# A minibinder against a cyanobacterial PEP-CTERM protein

The starting design is a 64-residue minibinder that lays two helices and an extended tail against its target, a PEP-CTERM protein-sorting domain-containing protein from Cyanophyceae. All structures and binding effects here are computed, not measured.

Target: MLKNLASVSTLVIPFLFFPTQAQASVALQSFTGGSLFTDVNGTNMTVGWSFTANDNLSVTSLGLWDETPADPLAQTHQVGLWSSTGTLLGSATIQTNSPLTGSFRYAAIAPVALTSGLTYFLGSEISNPFSDQYTSSASSIVTAPEITFLGAARNNSAGGFSFPSITTSVNGRFGPNFQFQVVSASVPEPTSTLGLLALGTLGAASTLKRKLKP

Starting design: DLEAEFRKMSLLEQNRALEKAIREGNAEAVAILQAVGLEKAEAHGLIGAEPDSDPNEVPIDADV

Computed backbone of the complex, before any changes:
């Protein structure tokens, strides 16, 4: 009688419904002041900002500021995340009605690992003159503690969607954003979610014993 | 006259009208607003006016 309860209940339940899955954090949490900008000539360029990661992070979505979130964006935009050497690590197309979190619209990406201490670049393509706006020269910003803001970034006009290697120290260009999780806890491995699930089914008992409340 | 109406708008109002025209698929209004907006930005010296800005970046909330 009691033996059957032990053999069944121990194996399955806590791993499949881990309530400890961290909610994604937002990298750029707020900014105040600044001016609204757009591209007047329709030659398309990439604008954004650079930062240092203060932890090992898994980037799970890329976002774009919507200045008027009650309305859809006028156009779709590509948003990207680059290494400091100009390698594109991840990108997404933000749709005109992509889901809002705060004043940013997000699209999920295949997770991108960021390494503590390294510098990365965010950029969003601005497609046409007087299209969707971005803010620059903000008077103040707040980032997640895992993110150290470095400066505004851009490429040149007619550069299209490409590495925004030109930087200044001003607070901008706020268009692009991202959501992330910190990798240092019991969070799934960013390189293989499938491999982690396979390991989880075989090692669930030992891992779950460590993760059980009280 | 559609062009005359758009020319009376501020740069910010022109940008709002352009967003609406794009969403509505109004190609005529889009073409006119792009031309009028560029002309206003040029006339007021707004294109490339800030240090380290790209020549195409324009502060659309300028009081013009």
């Amino acid at each position: 009688m009691l033996k059957n309860l032990a053999s069944v209940s121990t194996l399955v339940i806590p791993f499949l419904f881990f309530p400890t899955q961290a909610q994604a954090s937002v990298a750029l949490q707020s900014f105040t002041g600044g001016s609204l900008f757009t591209d007047v000539n329709g030659t398309n360029m990439t604008v954004g900002w650079s930062f240092t990661a203060n932890d090992n992070l898994s980037v799970t979505s890329l976002g774009l500021w919507d200045e008027t979130p009650a309305d859809p964006l006028a156009q779709t935009h590509q948003v990207g995340l680059w290494s400091s050497t100009g390698t594109l690590l991840g990108s997404a197309t933000i749709q005109t009605n992509s889901p809002l979190t705060g004043s940013f619209r997000y699209a999920a990406i295949a997770p991108v690992a960021l390494t503590s201490g390294l510098t990365y670049f965010l950029g969003s393509e601005i497609s046409n003159p007087f299209s969707d706006q971005y803010t620059s020269s903000a008077s103040s910003i707040v980032t997640a503690p895992e993110i150290t803001f470095l400066g505004a970034a851009r490429n040149n006009s007619a550069g299209g969607f490409s590495f925004p290697s030109i930087t200044t120290s001003v607070n901008g260009r706020f268009g692009p954003n991202f959501q992330f999780q910190v990798v240092s806890a019991s969070v799934p491995e960013p390189t293989s979610t499938l491999g982690l699930l396979a390991l989880g089914t075989l090692g669930a008992a030992s891992t779950l014993k460590r993760k059980l409340k009280p | 006259d559609l062009e005359a109406e758009f020319r009376k708008m501020s740069l910010l109002e022109q940008n709002r009208a352009l967003e609406k025209a794009i969403r509505e698929g109004n190609a005529e209004a889009v073409a006119i607003l792009q031309a009028v907006g560029l002309e206003k930005a040029e006339a007021h010296g707004l294109i490339g006016a800030e240090p380290d800005s790209d020549p195409n970046e324009v502060p659309i909330d300028a009081d013009v």

The binder's second and third helices cover the target loops bearing Ala74 and Phe130. Its tail passes target Arg154 and Arg173, then pairs backbone to backbone with target Leu36, Thr38 and Val40. Each variant is compared with the parent sequence, the best design so far, which changes only when a mutation ranks higher.

## 1. P59R

Binder Pro59, in the tail's short strand, rests against target Phe37. With arginine here, the variant is predicted to bind better and becomes the parent sequence. Arg59 keeps that contact and reaches target Ser35, while binder Val58 settles against target Thr38. Longer reach may help, as may a backbone better suited to a strand.

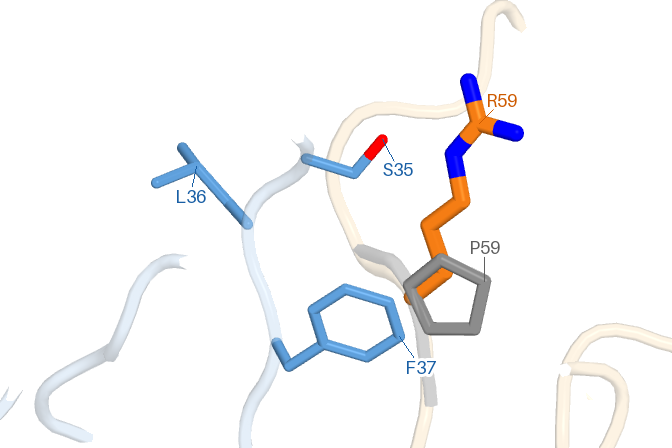
P59R beside target Ser35, Leu36 and Phe37, with the old side chain gray, the new one orange and target residues blue. These views use one predicted model apiece and draw its polar contacts as dashes; the text goes by what most predictions agree on, which may be fewer bonds.

## 2. D54Q

Binder Asp54, in the tail's loop, forms a salt bridge with target Arg154, touches Met45 and hydrogen-bonds to Ser157. Glutamine ranks about the same. It loses the salt bridge but bonds to the target backbone at Asn155 and Ser157, which may compensate.

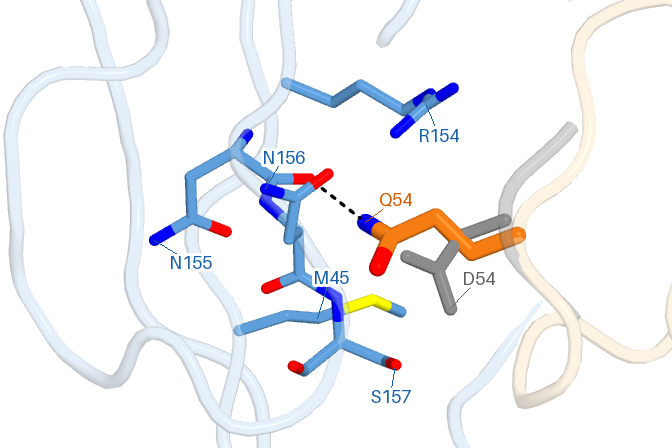
D54Q among target Met45, Arg154, Asn155 and Ser157.

## 3. G37I

Gly37, in the binder's third helix, only grazes target Phe130. Isoleucine leaves predicted affinity essentially unchanged. It does meet the ring, but other binder residues already cover Phe130, so further burial may add little.

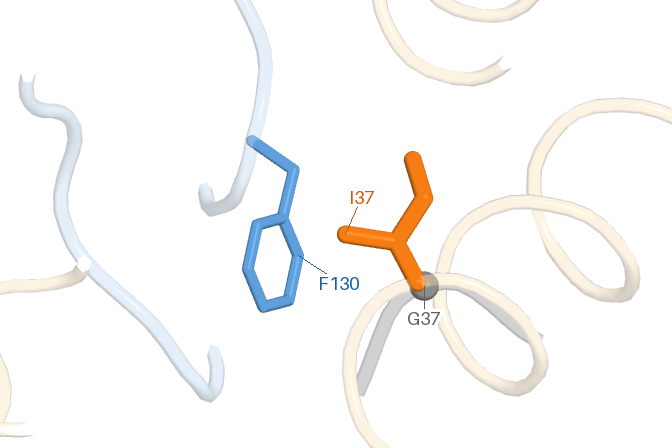
G37I beside target Phe130.

## 4. N15D

Asn15, in the binder's second helix, hydrogen-bonds to the backbone of target Ser131. The aspartate variant ranks worse. Asp15 bonds to target Gln133 instead. Its carboxylate cannot donate a hydrogen bond as the amide can, and its charge may be unwelcome near target Asp132.

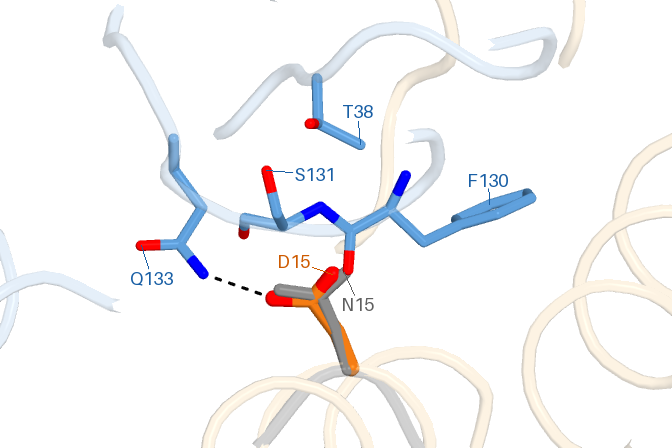
N15D with target Phe130, Ser131 and Gln133.

## 5. Q34R

Gln34, in the binder's third helix, lies against target Pro129. Arginine makes no appreciable difference to the ranking. It adds a hydrogen bond to that proline's backbone, perhaps offset by the cost of ordering a long side chain.

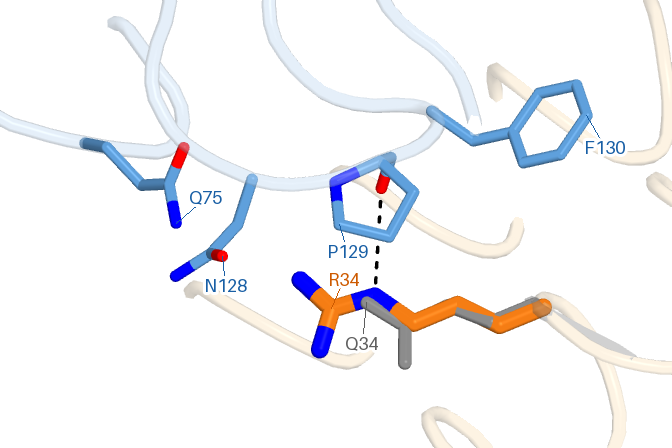
Q34R near target Gln75, Pro129 and Phe130.

## 6. D54E

This mutation lengthens binder Asp54, the partner of target Arg154, while preserving its charge. Predicted affinity holds steady. Glutamate retains the salt bridge and the hydrogen bonds to target Ser157, suggesting that the loop accommodates the extra length.

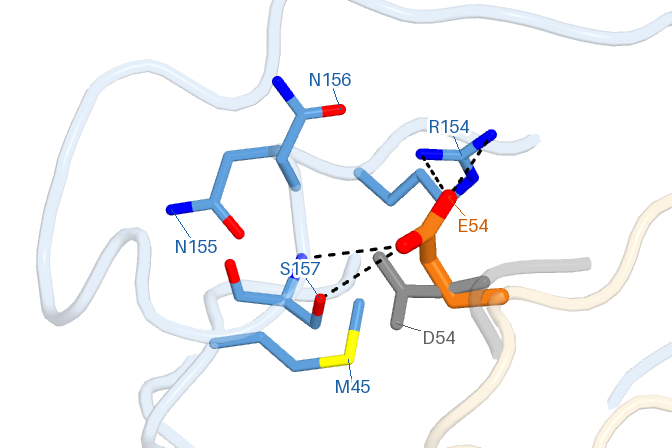
D54E with target Met45, Arg154 and Ser157.

## 7. E19Q

Glu19, in the binder's second helix, touches target Ala74 and bonds to Gln133, but sits near the like charge of target Asp132. Glutamine outperforms it in silico and is carried forward. Gln19 preserves those contacts and now hydrogen-bonds to Asp132. The likely benefit is that an amide of nearly the same shape turns repulsion into attraction.

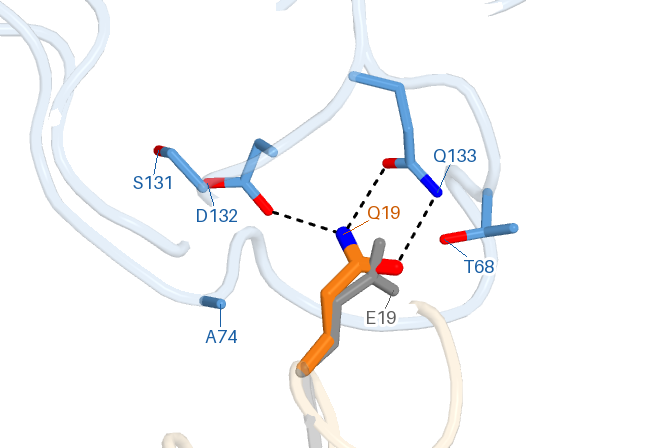
E19Q with target Ala74, Asp132 and Gln133.

## 8. Q34R

Arginine again replaces binder Gln34 beside target Pro129, now in a parent sequence carrying Gln19. The two designs rank about level. Arg34 touches the proline without a hydrogen bond this time, apparently offering nothing beyond what glutamine supplies.

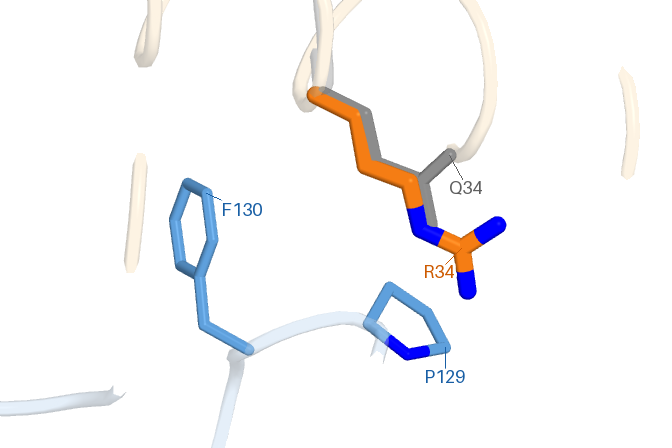
Q34R beside target Pro129 and Phe130.

## 9. E57V

Glu57, in the binder's strand, touches target Met45, bonds to Tyr134 and forms a salt bridge with Arg173. The valine variant is predicted to bind about as well. Val57 trades these interactions for contact with target Phe37, while binder Glu50 gains hydrogen bonds to target Tyr134 and Ser136. This rearrangement may balance the loss.

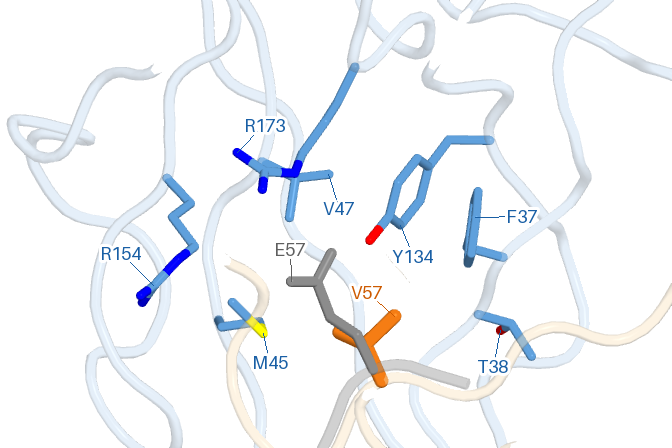
E57V among target Phe37, Met45, Tyr134 and Arg173.

## 10. R59G

Binder Arg59, which lies across target Ser35 and Phe37, becomes glycine. Predicted affinity falls sharply. Gly59 makes no lasting contact and the binder shifts, losing hydrogen bonds to target Ser157 and Thr43 and the contact between its Leu38 and target Val40. A bare, flexible position in the strand probably loosens the whole tail.

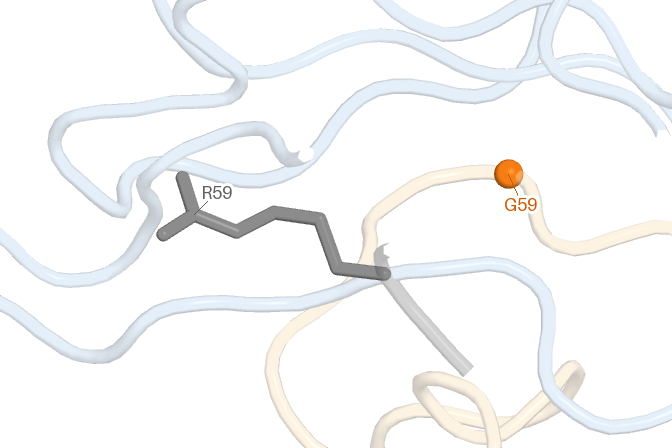
R59G, with the old binder laid onto the new pose and no target residue near enough to draw.

## 11. E50K

Lysine reverses the charge of binder Glu50, a loop residue touching target Phe37. The variant ranks lower. Lys50 still meets the ring, though binder Asn56 loses contact with target Asn41 and Ser157. Positive charge may be unfavorable in a loop that passes target Arg154 and Arg173.

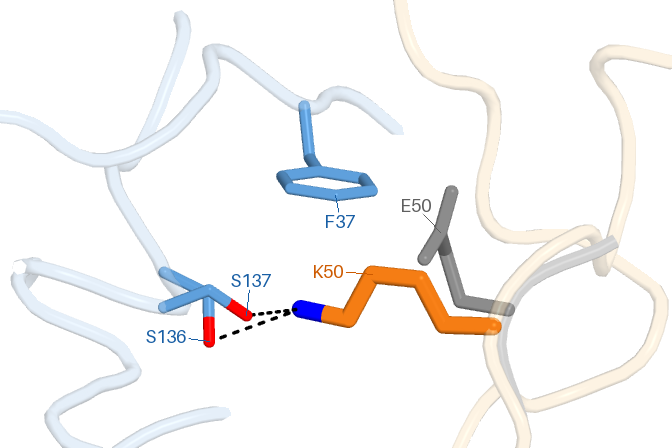
E50K with target Phe37, Ser136 and Ser137.

## 12. D52A

Binder Asp52 touches target Thr168, and its backbone hydrogen-bonds to target Arg154 and Arg173. Alanine underperforms in silico. Those interactions vanish, and Ala52 lies against target Phe37 instead. Aspartate probably helps hold this loop against the basic patch.

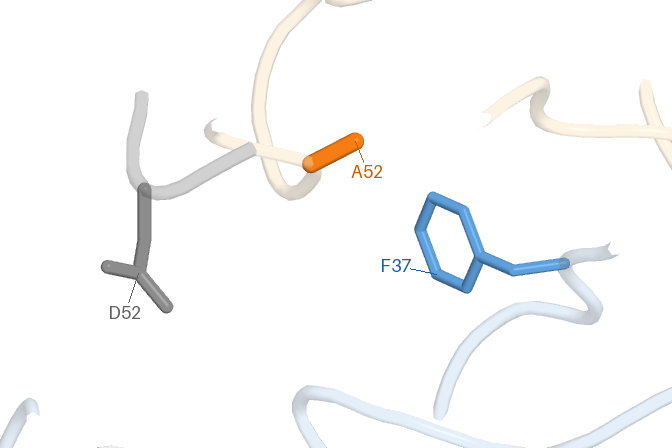
D52A near target Phe37, with the old binder laid onto the new pose.

## 13. D54K

Binder Asp54, salt-bridged to target Arg154, now becomes lysine. This variant is predicted to bind far worse. It cannot be placed reliably on the target, so its contacts are unknown. Since glutamine and glutamate are both tolerated, repulsion from Arg154 is a likelier cause than loss of the salt bridge alone.

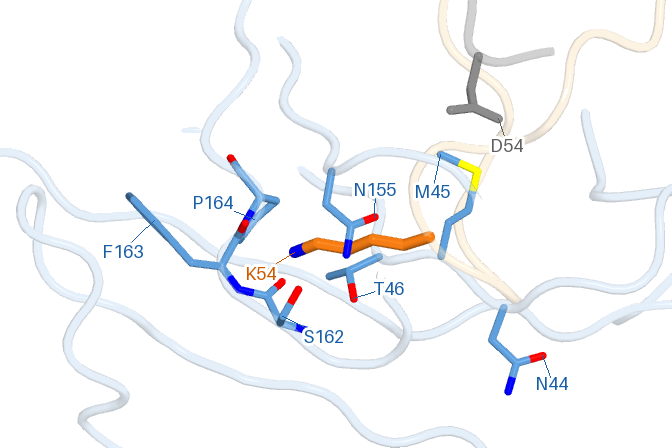
D54K laid onto the earlier design's pose, near target Met45, Asn155 and Phe163.

## 14. E50D

Aspartate shortens binder Glu50, beside target Phe37, without altering its charge. The ranking scarcely moves. Asp50 only brushes the ring, and binder Leu38 leaves target Val40, suggesting that neither contact contributes much.

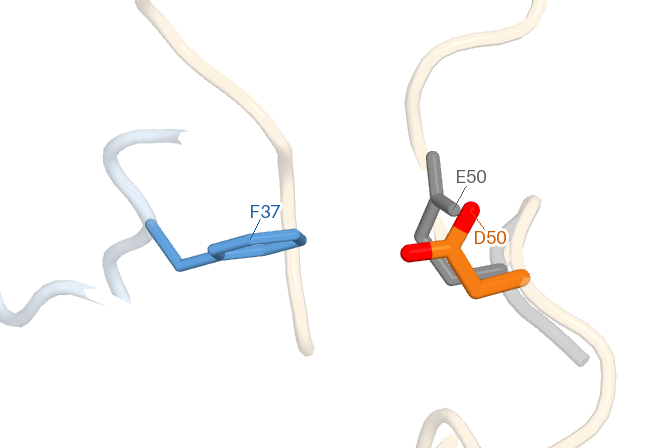
E50D beside target Phe37.

## 15. E50G

Glycine removes the side chain with which binder Glu50 touches target Phe37. Predicted affinity rises, and the mutation joins the parent sequence. Gly50 hardly meets the target, but its neighbors rearrange. Binder Pro51 reaches target Val170, and binder Asp52 leans on target Arg154, giving up its backbone bond there and its packing against Thr168. Since aspartate and lysine bring no gain, glycine's backbone freedom may be what lets the loop settle.

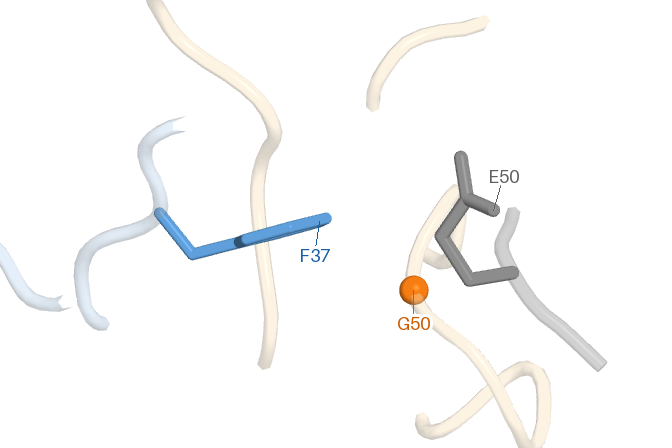
E50G beside target Phe37.

## 16. R59P

Binder Arg59, against target Ser35 and Phe37, reverts to the original proline. The variant ranks worse, so arginine stays. Pro59 keeps Phe37 but loses Ser35, and the loop's contacts shift around binder Asp52. Arginine's reach and strand-compatible backbone appear to matter even with Gly50 present.

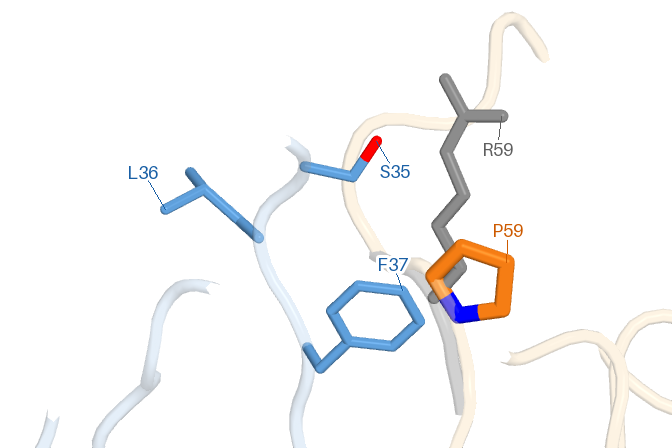
R59P with target Ser35, Leu36 and Phe37.

## 17. R23P

Arg23, in the binder's second helix, touches target Pro72 and Leu73 and bonds to the backbone of Pro72. With proline, predicted affinity is little changed. Pro23 contacts target Ala74 instead. The contacts do not explain why a residue that usually disturbs helices is tolerated.

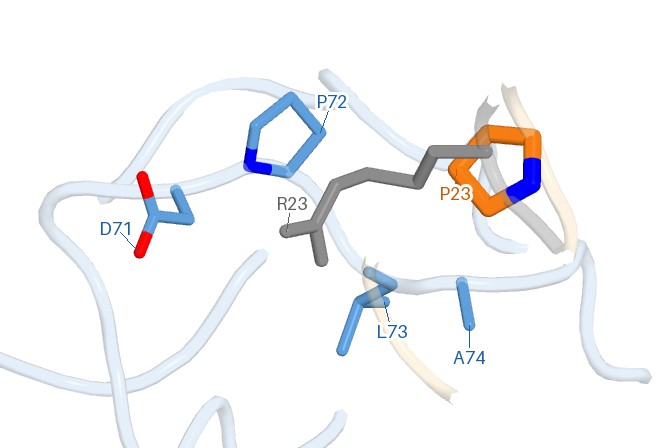
R23P beside target Pro72, Leu73 and Ala74.

## 18. A31E

Ala31, in the binder's third helix, has no persistent contact with the target. Glutamate ranks on a par with it. It also finds no partner, so the position probably lies outside the interface.

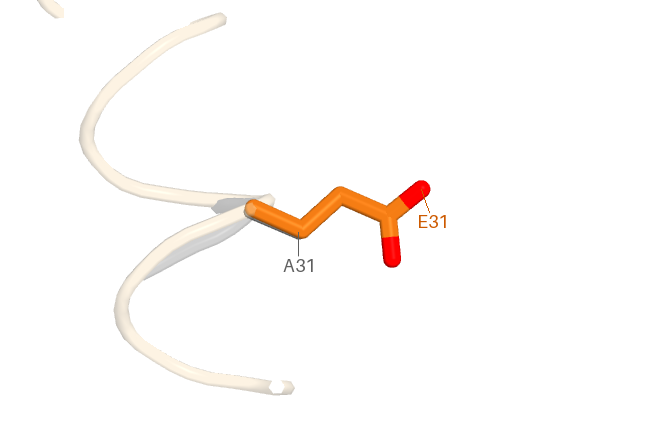
A31E, with no target residue near enough to draw.

## What the target wants

The best design carries E19Q/E50G/P59R. It ranks far higher than the starting design, and its interface is predicted with confidence.

Final design: DLEAEFRKMSLLEQNRALQKAIREGNAEAVAILQAVGLEKAEAHGLIGAGPDSDPNEVRIDADV

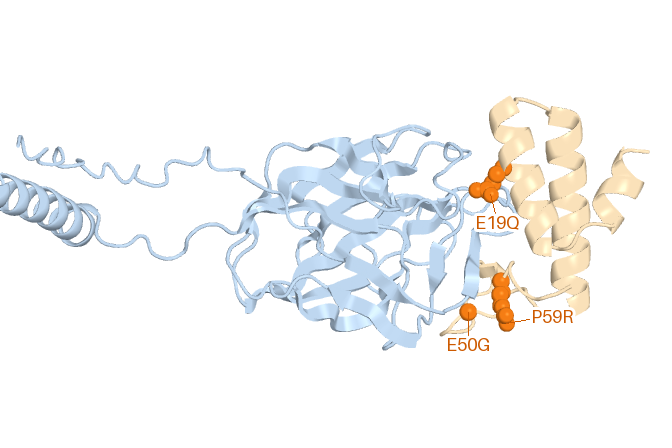
The final complex, with the target pale blue, the binder pale orange and the side chains changed by E19Q/E50G/P59R as orange spheres.

On the helices, the predictions favor nonpolar side chains, with binder Leu18 and Leu38 against target Phe130 and binder Ile22 against target Ala74. Near target Ser131, Asp132 and Gln133, they favor neutral amides over acids at binder positions 15 and 19. Extra bulk at positions 34 and 37 brings no predicted gain.

In the tail, binder Asn56, Val58 and Ile60 pair with the target backbone. Position 59 does best with arginine lying across target Ser35 and Phe37, while proline and especially glycine are to be avoided there. Glycine is favored at loop position 50, however, where flexibility seems useful.

Facing target Arg154 and Arg173, the predictions favor aspartate at binder position 52 and an acid or glutamine at 54. Individual salt bridges from positions 54 and 57 appear replaceable, but lysine lowers predicted affinity at position 50 and does so severely at 54.